# Fitting an Antibody Fv to CrdC, One Mutant at a Time

The target is CrdC, a protein from Archangium gephyra.

Target sequence: MATGSRSITGMLLCRAGHQRVAFSAHEVATIESPGTFGGLAGSACQAFGAATGAERILVAASGEAVGVDALEIDSEPHTVLPAPTVLERVAGGSLRGFVQLRGGLWPLMSLVEFGRFLAPGAREAA

The binder is an antibody Fv, a heavy-chain and a light-chain variable domain, each numbered sequentially from its first residue.

Starting binder: VH: QVQLQESGPGLVKPSETLSLTCSVSGGSVSSYQSTWIRQPPGKGLEWVGYINRLKHERYNPSLKSRITISVAPSKNHFSLELTSMTAADTAVYYCARTEVSDDILVEYWGQGTLVTVSS VL: DIVMTQSPVSLPVTPGEPASISCNSSQSSLDEYYFVILDWYLQKPGQSPKLMIYLFSINVFGVPDRFSGSGSGTDFTLKISRVEAEDVGVYYCMQKINFLYTFGPGTRVDIK

Folding the sequences together gives this model.
């Protein structure tokens, strides 16, 4: 490979239920509350069994939305570790890799792809 | 390479409706927040409103009853209508769009167009 | 109502010196865990505004690392470690809360 490692600067470090997940910050257009978001606020909560009533909703500029329980911003550069091929296939493009931080391994997710995956139209007819 | 260009009248009479159009060229239609901002001469910036890809609309509460923002996808335009214009609405009006390409956030602005409300 | 303040209103600088601009928003009746997003814009003389920093601390691609943002809650700071002549203009913070965008009143940065 011409470049051996990938790097990311700017992440949202999130908790959804018992899961730690990171998103690329540049994909986030707004962060909203369930009480004020009129769209499909519950899609991420359904996938992760997120805590009830305490969600923050990450909304991409293209409109995809993912609910999480808590978040904070990380503005430092981090090395992105590649995911095993089998995990990339199962995640359908939502998983970008992993970052090592705070004594743990955090999946780095695409907000746009994960939000599309969680959309109710992707799981069932209305 | 995305370019935004505002067009519309430079002079509007009191009580009339302002109608502005923002033309988007040279870019991906994957951008999602089409926004209007204004700046009274010699003063600061004021957000007017936006419309996103999902057609969610948000407007400045002080202007909300007078604003309509709409999209014309076939012409790659979006528009602002502001009713019941007064001298307080004299400003440079900007359009803007936010895009993400190759994991890079970019925000494009038009050059702005001065709208004067004069009897 | 959300009120944004910026200080100072005007900041004369000498090239090579550091500069610091503060932005503060009034607290509303919102839930304490509601996250406030704050961006920084620069409007150079005769130009349209340009987004410099988003999510209070992340530089837009191409923005020099001499610019840095920080803050928490309702108090935010933009710092320029070494001011250059091209950095003059009006700096605006913009808060995103409850789907509403509110600009601060601006801080004018000029060369002494």
């Amino acid at each position: 490979m011409a470049t051996g490692s990938r790097s990311i600067t700017g992440m949202l470090l999130c908790r959804a239920g018992h899961q730690r997940v990171a998103f690329s910050a540049h994909e986030v257009a707004t962060i909203e509350s369930p009480g004020t978001f009129g769209g499909l606020a519950g899609s991420a909560c359904q996938a992760f069994g997120a805590a009830t009533g305490a969600e923050r909703i990450l909304v991409a500029a293209s409109g995809e939305a993912v609910g999480v329980d808590a978040l904070e911003i990380d503005s430092e550069p981090h090395t992105v570790l590649p995911a095993p091929t089998v995990l990339e296939r199962v995640a359908g493009g939502s998983l970008r890799g992993f970052v090592q931080l705070r004594g743990g391994l955090w999946p780095l997710m695409s907000l746009v792809e994960f939000g599309r995956f969680l959309a109710p139209g992707a799981r069932e007819a209305a | 390479q995305v370019q935004l260009q505002e067009s519309g009248p430079g002079l509007v009479k009191p009580s009339e409706t302002l109608s502005l159009t923002c033309s988007v060229s040279g870019g991906s239609v994957s951008s999602y927040q089409s926004t209007w901002i204004r700046q009274p001469p010699g003063k600061g910036l004021e957000w007017v409103g936006y419309i996103n890809r999902l057609k969610h609309e948000r407007y400045n509460p002080s202007l909300k009853s007078r604003i309509t923002i709409s999209v014309a996808p076939s012409k790659n335009h979006f528009s602002l209508e502001l009713t019941s214009m007064t001298a307080a609405d004299t400003a440079v009006y900007y359009c803007a769009r936010t895009e993400v390409s190759d994991d890079i956030l970019v925000e494009y602005w038009g050059q702005g167009t001065l709208v004067t409300v004069s009897s | 109502d959300i009120v944004m303040t910026q200080s100072p209103v005007s900041l004369p600088v000498t090239p090579g010196e550091p500069a610091s601009i503060s932005c503060n928003s009034s607290q509303s009746s919102l839930d304490e865990y509601y996250f406030v997003i704050l961006d920084w814009y620069l409007q150079k003389p005769g130009q349209s505004p340009k987004l410099m920093i988003y999510l209070f601390s992340i530089n837009v691609f191409g923005v020099p690392d001499r610019f840095s943002g920080s803050g928490s809650g309702t108090d935010f700071t933009l710092k320029i470690s070494r001011v250059e002549a091209e950095d003059v203009g009006v700096y605006y913070c913009m808060q995103k809360i409850n789907f509403l965008y509110t600009f601060g009143p601006g801080t004018r940065v000029d060369i002494k």

## The starting site

Every complex here is a computer model, and every outcome is a prediction drawn from such models, not a measurement.

The light chain covers a greasy strand surface on the target: F35 sits on I31, L71 and I73, while L55, F56 and I58 crowd around I73. F99 reaches target T36 and F37. The heavy chain spans two places. Its CDR-H3 leans on target H26, and in CDR-H2, R53 and L54 meet the target loop at S62 and G63, with R53 also forming a salt bridge to E64.

Each mutant is built on the incumbent, the best design so far. Its mutations carry forward only if it comes out ahead.

## CDR-H3, CDR-L1 and the edge of CDR-H2

What if heavy-chain L105R joins light-chain F35I? L105 rests on target H26; F35 covers I31, L71 and I73. This mutant is predicted to bind far better and becomes the incumbent. R105 stays on H26 and its side chain adds a hydrogen bond to the backbone of V28, while the smaller I35 keeps only L71. The new polar contact may explain the gain, though the pair is not separated.

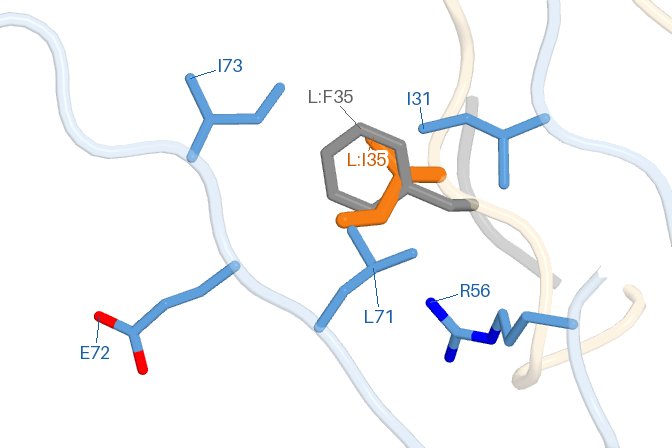
Close-up of light-chain F35I, with the old side chain in gray, the new one in orange and target residues I31, R56, L71, E72 and I73 in blue. Here and below, any dashes link polar atoms that lie close in one sampled model; only those that persist from model to model count as bonds in the text.

Can heavy-chain Q33H, heavy-chain L54I and light-chain I35V refine the same surfaces? Q33 touches target A61, L54 shares a backbone-to-backbone hydrogen bond with S62 and lies against G63 and E64, and I35 meets L71. The mutant comes out behind in the prediction, so the incumbent stays. H33 gains a side-chain hydrogen bond to the A61 backbone, I54 keeps only G63, and V35 still meets L71. The contacts do not settle which mutation costs most.

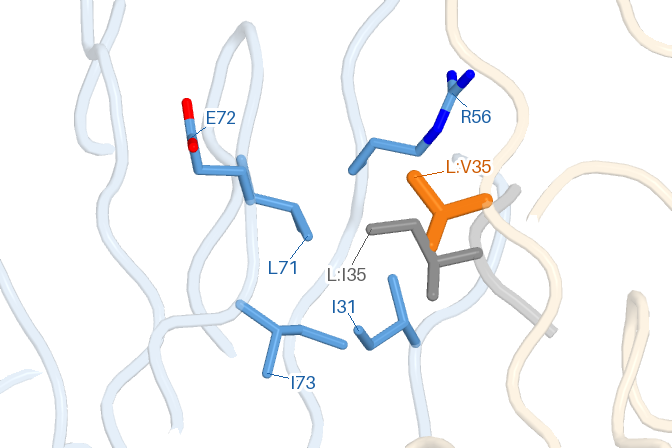
Close-up of light-chain I35V near target residues I31, R56, L71, E72 and I73.

## CDR-L3 and the light-chain Y54–L55 patch

How do heavy-chain D103N, heavy-chain R105Y and light-chain F99R fare together? D103 pairs with target R96 and touches H26, R105 holds H26 and the V28 backbone, and F99 lies against E32, F37 and V59. The mutant is predicted to bind far worse, and the incumbent is unchanged. The model places none of the three new residues with confidence. A charged arginine is probably a poor substitute for an aromatic ring beside F37 and V59, but the other two mutations may share the blame.

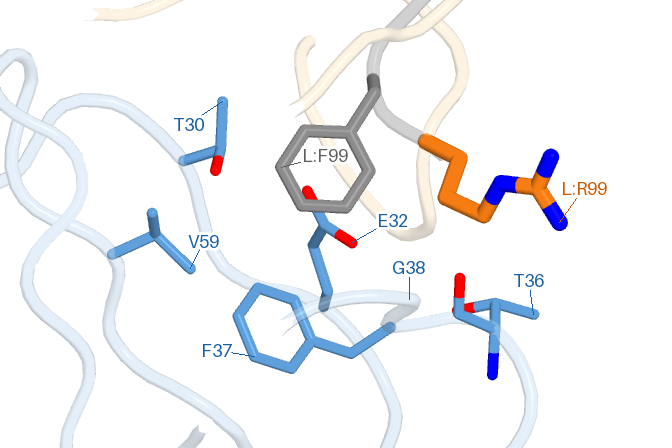
Close-up of light-chain F99R near target residues T30, E32, T36, F37, G38 and V59.

Does the neighboring light-chain patch accept charge, through Y54R and L55E? Y54 covers target A25 and H26; L55 covers A25 and I73. In the prediction this mutant falls far behind, leaving the incumbent in place. Neither new side chain has a trustworthy position. Charged groups likely suit the nonpolar A25 and I73 badly, though the two mutations are not tested apart.

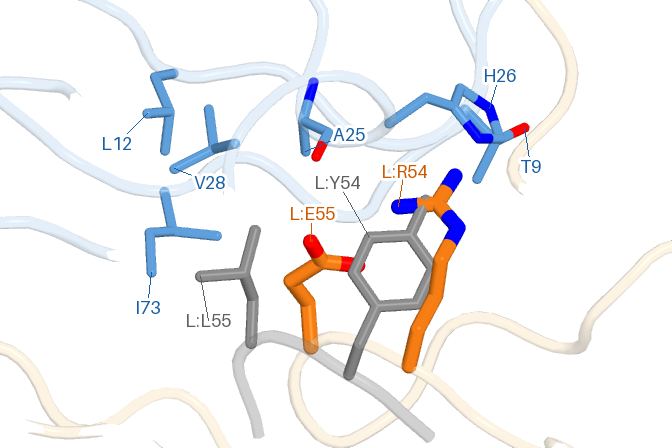
Close-up of light-chain Y54R and L55E near target residues T9, L12, A25, H26, V28 and I73.

## The CDR-L1 strand contact

Would a polar residue work on the strand, with light-chain I37Q made alongside heavy-chain V106K? I37 lies against target T30 and I31, while V106 has no steady contact. The mutant is predicted to bind better, and both mutations enter the incumbent. Q37 keeps T30 and I31 and adds a side-chain hydrogen bond to the I31 backbone. That bond is a reasonable source of the gain, since K106 still touches nothing steadily.

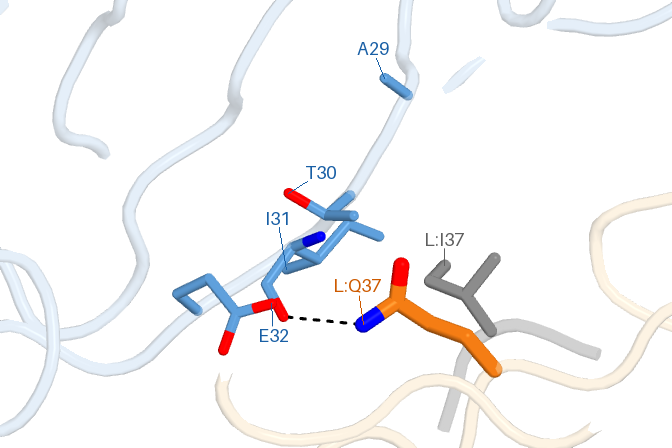
Close-up of light-chain I37Q near target residues A29, T30, I31 and E32.

What do light-chain Y33G, Y34W and F99L do as a trio? Y33 sits against target E55 and R56, Y34 bonds to and covers S33, and F99 meets E32 and F37. The prediction puts this mutant level with the incumbent, which is kept. G33 only grazes R56, W34 spreads over I31, E32, S33 and R56, and L99 moves to T36. The larger tryptophan may make up for what the glycine gives away.

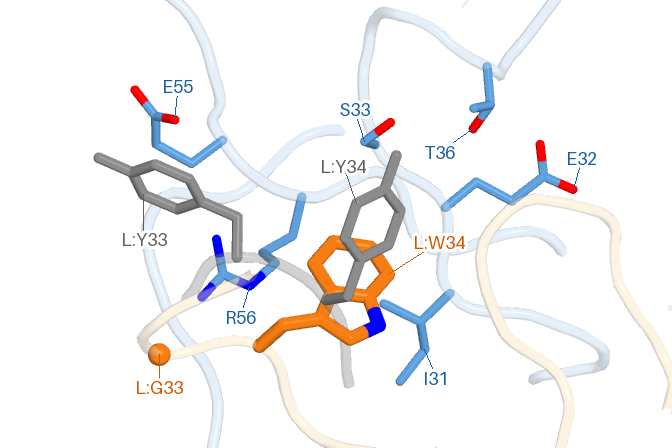
Close-up of light-chain Y33G and Y34W near target residues I31, E32, S33, T36, E55 and R56.

## CDR-H2 and its light-chain partners

What if heavy-chain R53Y and L54D arrive with light-chain Y34D? R53 touches target S62 and pairs with E64, though it also sits near the like-charged R116. L54 holds S62 and G63, and Y34 holds S33. This mutant is predicted to bind far worse, so nothing carries forward. Y53 has no steady contact and D54 only brushes S62 and R123, even as D34 forms a salt bridge with R56. Uncharged tyrosine cannot replace R53's pairing with E64, which may be part of the cost.

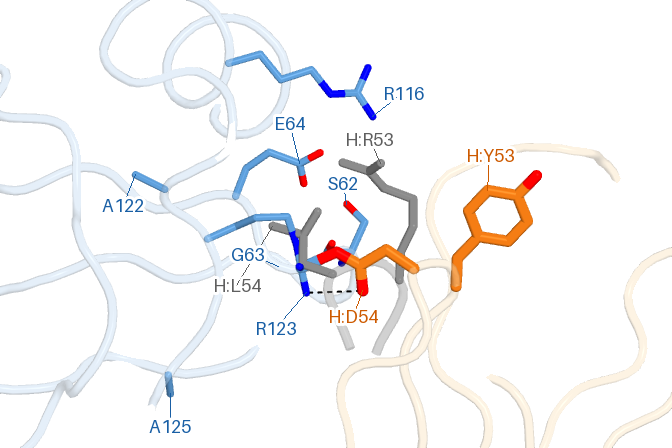
Close-up of heavy-chain R53Y and L54D near target residues S62, G63, E64, R116, A122, R123 and A125.

Are gentler swaps tolerated, heavy-chain L54I with light-chain K96R? L54 holds target S62 and G63, and the K96 side chain bonds to the A29 backbone. The mutant lands far behind in the prediction; the incumbent stands. Yet I54 still touches S62 and G63, and R96 keeps the bond to A29. The backbone bond between position 54 and S62 is lost, but the contacts do not account for so large a drop.

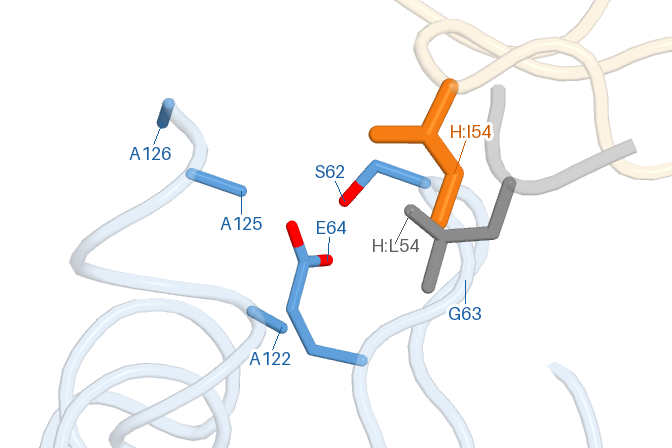
Close-up of heavy-chain L54I near target residues S62, G63, E64, A122, A125 and A126.

Can extra charged contacts help, through heavy-chain H56R and D102E? H56 lies on target G63, and D102 has no steady contact. The mutant is predicted to bind worse, and the incumbent holds. This happens despite new contacts: R56 bonds to the F37 backbone and covers F37, while E102 forms a salt bridge with R96. Nothing in the contacts explains the loss.

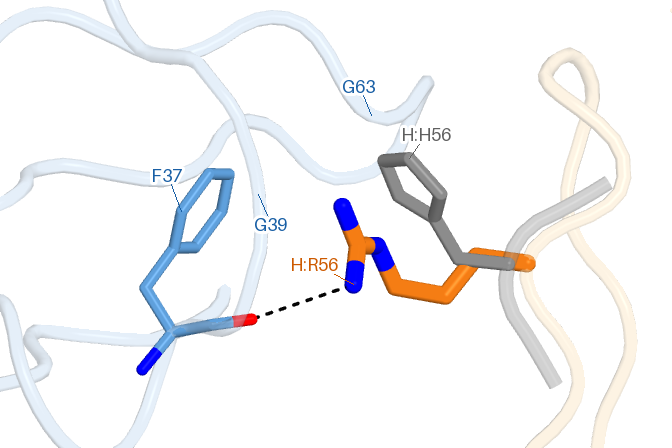
Close-up of heavy-chain H56R near target residues F37, G39 and G63.

Does light-chain Q37L do as well as glutamine when N98D is added? Q37 touches target T30 and I31 and bonds to the I31 backbone; N98 uses its own backbone to bond to E32 and sits on T36. The mutant comes out behind in the prediction, so Q37 and N98 remain. L37 still covers T30 and I31 but loses the hydrogen bond, which its nonpolar side chain cannot make. That is a likely cost, even though D98 gains bonds to T36 and the S33 backbone.

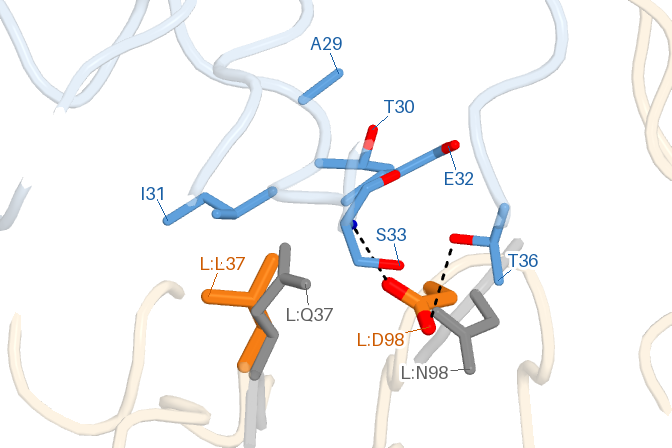
Close-up of light-chain Q37L and N98D near target residues A29, T30, I31, E32, S33 and T36.

And heavy-chain L54I with light-chain K96D? L54 again holds target S62 and G63, and K96 the A29 backbone. The prediction is far worse, and the incumbent is retained. Neither new residue is placed reliably. Reversing the charge at 96 is not a sufficient explanation, because K96R fares as poorly beside the same L54I.

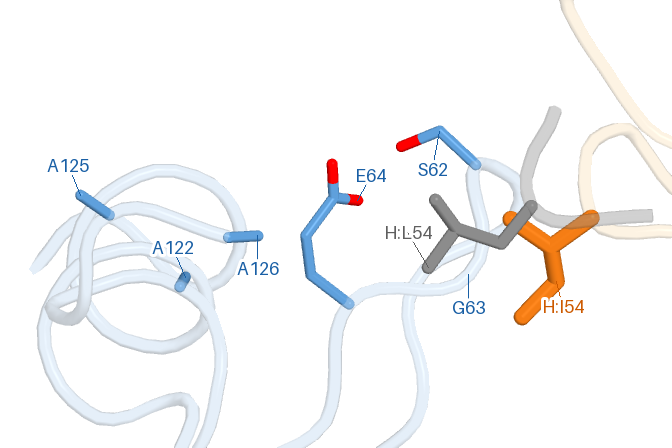
Close-up of heavy-chain L54I, from the mutant that also carries light-chain K96D, near target residues S62, G63, E64, A122, A125 and A126.

## CDR-H1 and the contacts around R56

What follows from heavy-chain Q33R and V100P? Q33 sits on target A61 and shares a backbone-to-backbone bond with it; V100 rests on H26 and E27. The mutant is predicted to bind better, and R33 and P100 join the incumbent. Both new residues keep the old contacts. Elsewhere, light-chain D31 now forms a salt bridge with target R56, and this pairing of opposite charges may contribute.

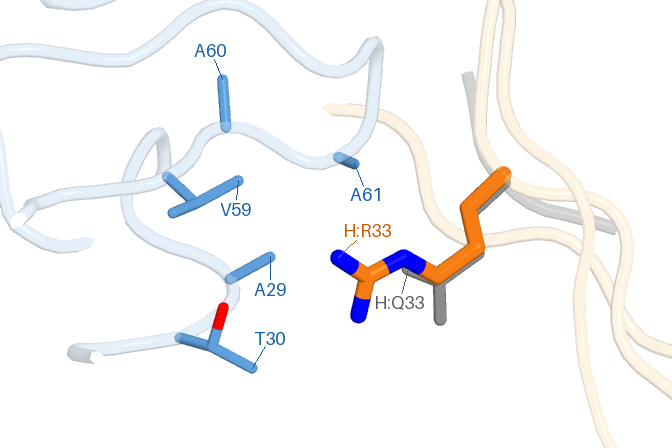
Close-up of heavy-chain Q33R near target residues A29, T30, V59, A60 and A61.

Can acidic residues replace heavy-chain S31 and light-chain Y33, as S31D and Y33D? S31 just reaches target S62, whereas Y33 covers R56, A70 and L71. The mutant comes out behind in the prediction and is set aside. D31 in the heavy chain makes no firmer contact than serine, and D33 holds R56 only through its own backbone. Small, charged aspartate probably cannot replace the tyrosine's broad contact.

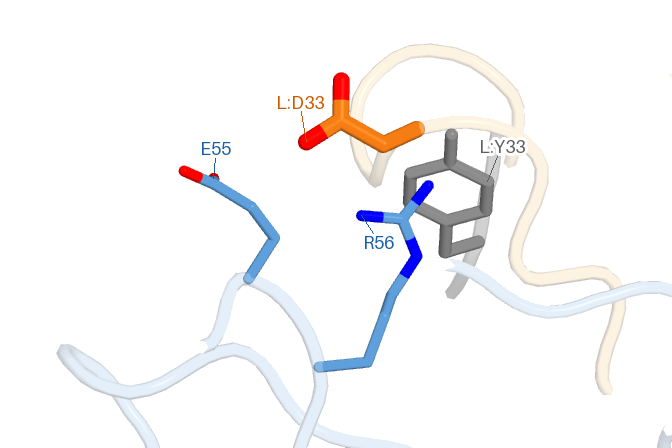
Close-up of light-chain Y33D near target residues E55 and R56, with the old binder laid onto the new pose.

Does keeping similar shapes suffice in heavy-chain D103Q and light-chain D31E? D103 pairs with target R6 and bonds to H26 through its backbone; D31 pairs with R56. This mutant is predicted to bind worse, and the incumbent stays. Q103 keeps the H26 bond without the R6 pairing, and E31 has no steady contact. Although glutamate has the same charge, its longer side chain seems not to preserve the R56 salt bridge, a plausible part of the loss.

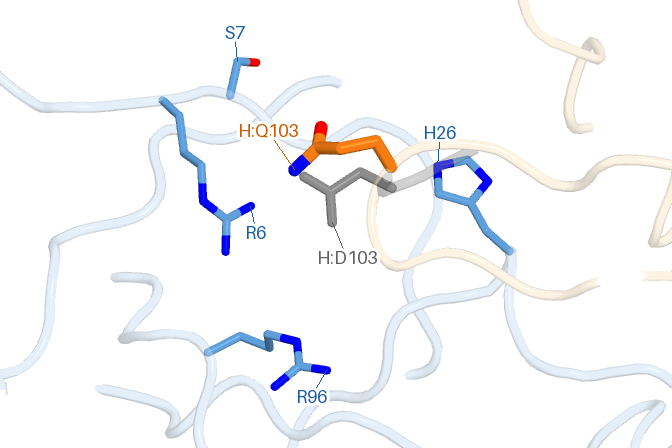
Close-up of heavy-chain D103Q near target residues R6, S7, H26 and R96.

What if heavy-chain S31Y adds bulk while light-chain Y54A removes it? S31 hardly meets target S62; Y54 covers A25 and H26 and bonds to the H26 backbone through its side chain. The prediction is far worse, and neither mutation is kept. Y31 merely skims S62 and R116, and A54 makes no steady contact. The small alanine gives up both the ring's contact and its hydrogen bond, probably a substantial cost.

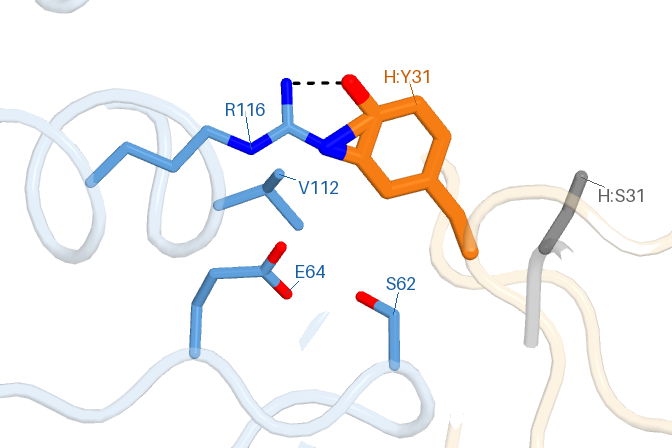
Close-up of heavy-chain S31Y near target residues S62, E64, V112 and R116.

## CDR-H2 and CDR-H3 together

How does heavy-chain L54Y perform with S34N and D103G? L54 touches target G63 and shares a backbone bond with S62, S34 has no steady contact, and D103 pairs with R6 and bonds to H26 through its backbone. The mutant is predicted to bind better, and all three mutations enter the incumbent. Y54 covers G63 and R123, G103 retains the H26 bond, and N34 remains without contact. The larger aromatic side chain's reach to R123 may help, even with the S62 bond and R6 pairing gone.

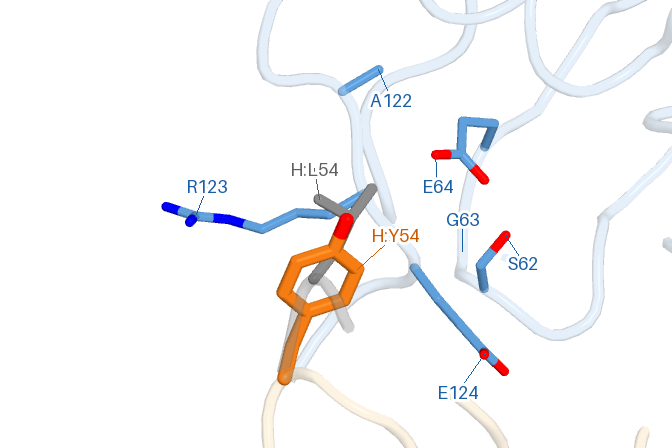
Close-up of heavy-chain L54Y near target residues S62, G63, E64, A122, R123 and E124.

Do heavy-chain R53W and I104S combine well with light-chain Y33I? R53 sits on target S62 near R116, I104 grazes H26, and Y33 covers R56, A70 and L71. The mutant comes out behind in the prediction, and the incumbent remains. W53 finds no steady contact, S104 still only grazes H26, and I33 loses A70. Losing R53's contact with S62 is one likely cost.

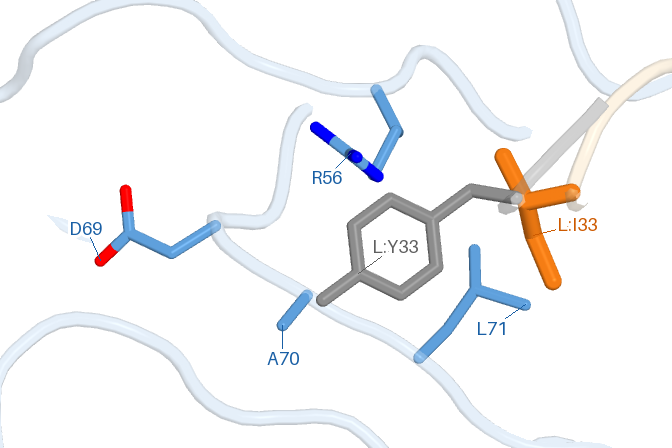
Close-up of light-chain Y33I near target residues R56, D69, A70 and L71.

## The final design

The last incumbent is the best design overall, and it is predicted to bind far better than the start. It carries heavy-chain Q33R, S34N, L54Y, V100P, D103G, L105R and V106K, with light-chain F35I and I37Q.

Final binder: VH: QVQLQESGPGLVKPSETLSLTCSVSGGSVSSYRNTWIRQPPGKGLEWVGYINRYKHERYNPSLKSRITISVAPSKNHFSLELTSMTAADTAVYYCARTEPSDGIRKEYWGQGTLVTVSS VL: DIVMTQSPVSLPVTPGEPASISCNSSQSSLDEYYIVQLDWYLQKPGQSPKLMIYLFSINVFGVPDRFSGSGSGTDFTLKISRVEAEDVGVYYCMQKINFLYTFGPGTRVDIK

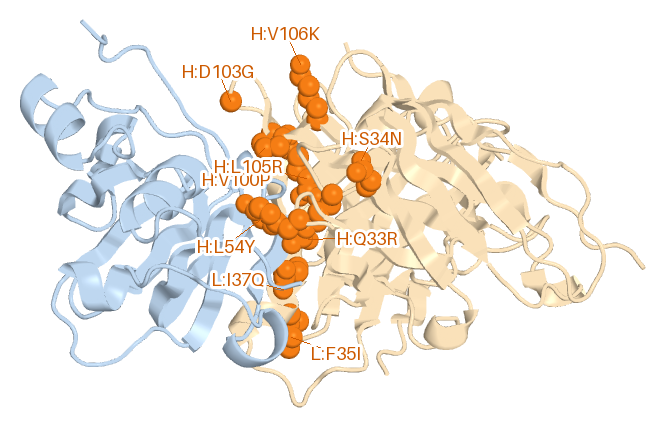
The whole final complex, with the target in pale blue, the binder in pale orange and side chains that differ from the start as orange spheres.

## What this target wants from a binder

The predictions favor a light chain that fits the greasy strand without being greasy everywhere. At 37, glutamine touches T30 and I31 and bonds to the I31 backbone; isoleucine and leucine lack that bond, and both rank lower in their comparisons. Y54 deserves protection near A25 and H26, since both mutants that replace it fall far behind. L55 and F99 favor nonpolar side chains: the mutants with a charge there do badly, while F99L sits in one that holds level. Y33 is best kept, and D31 seems useful opposite R56.

On the heavy chain, the predictions favor R53 near S62 and tyrosine at 54 near G63 and R123. Isoleucine or aspartate at 54 appears only in mutants that rank lower. R105 suits the H26 surface better than leucine or tyrosine in the combinations tried, and G103 shows that an acidic side chain there is not essential.

Avoid putting charge into nonpolar contacts, or trading a broad aromatic side chain for a small one, without a clear replacement contact. New contacts alone are no guarantee, as H56R with D102E shows. Most mutations were tested in company, so these are leanings for each position, not proofs.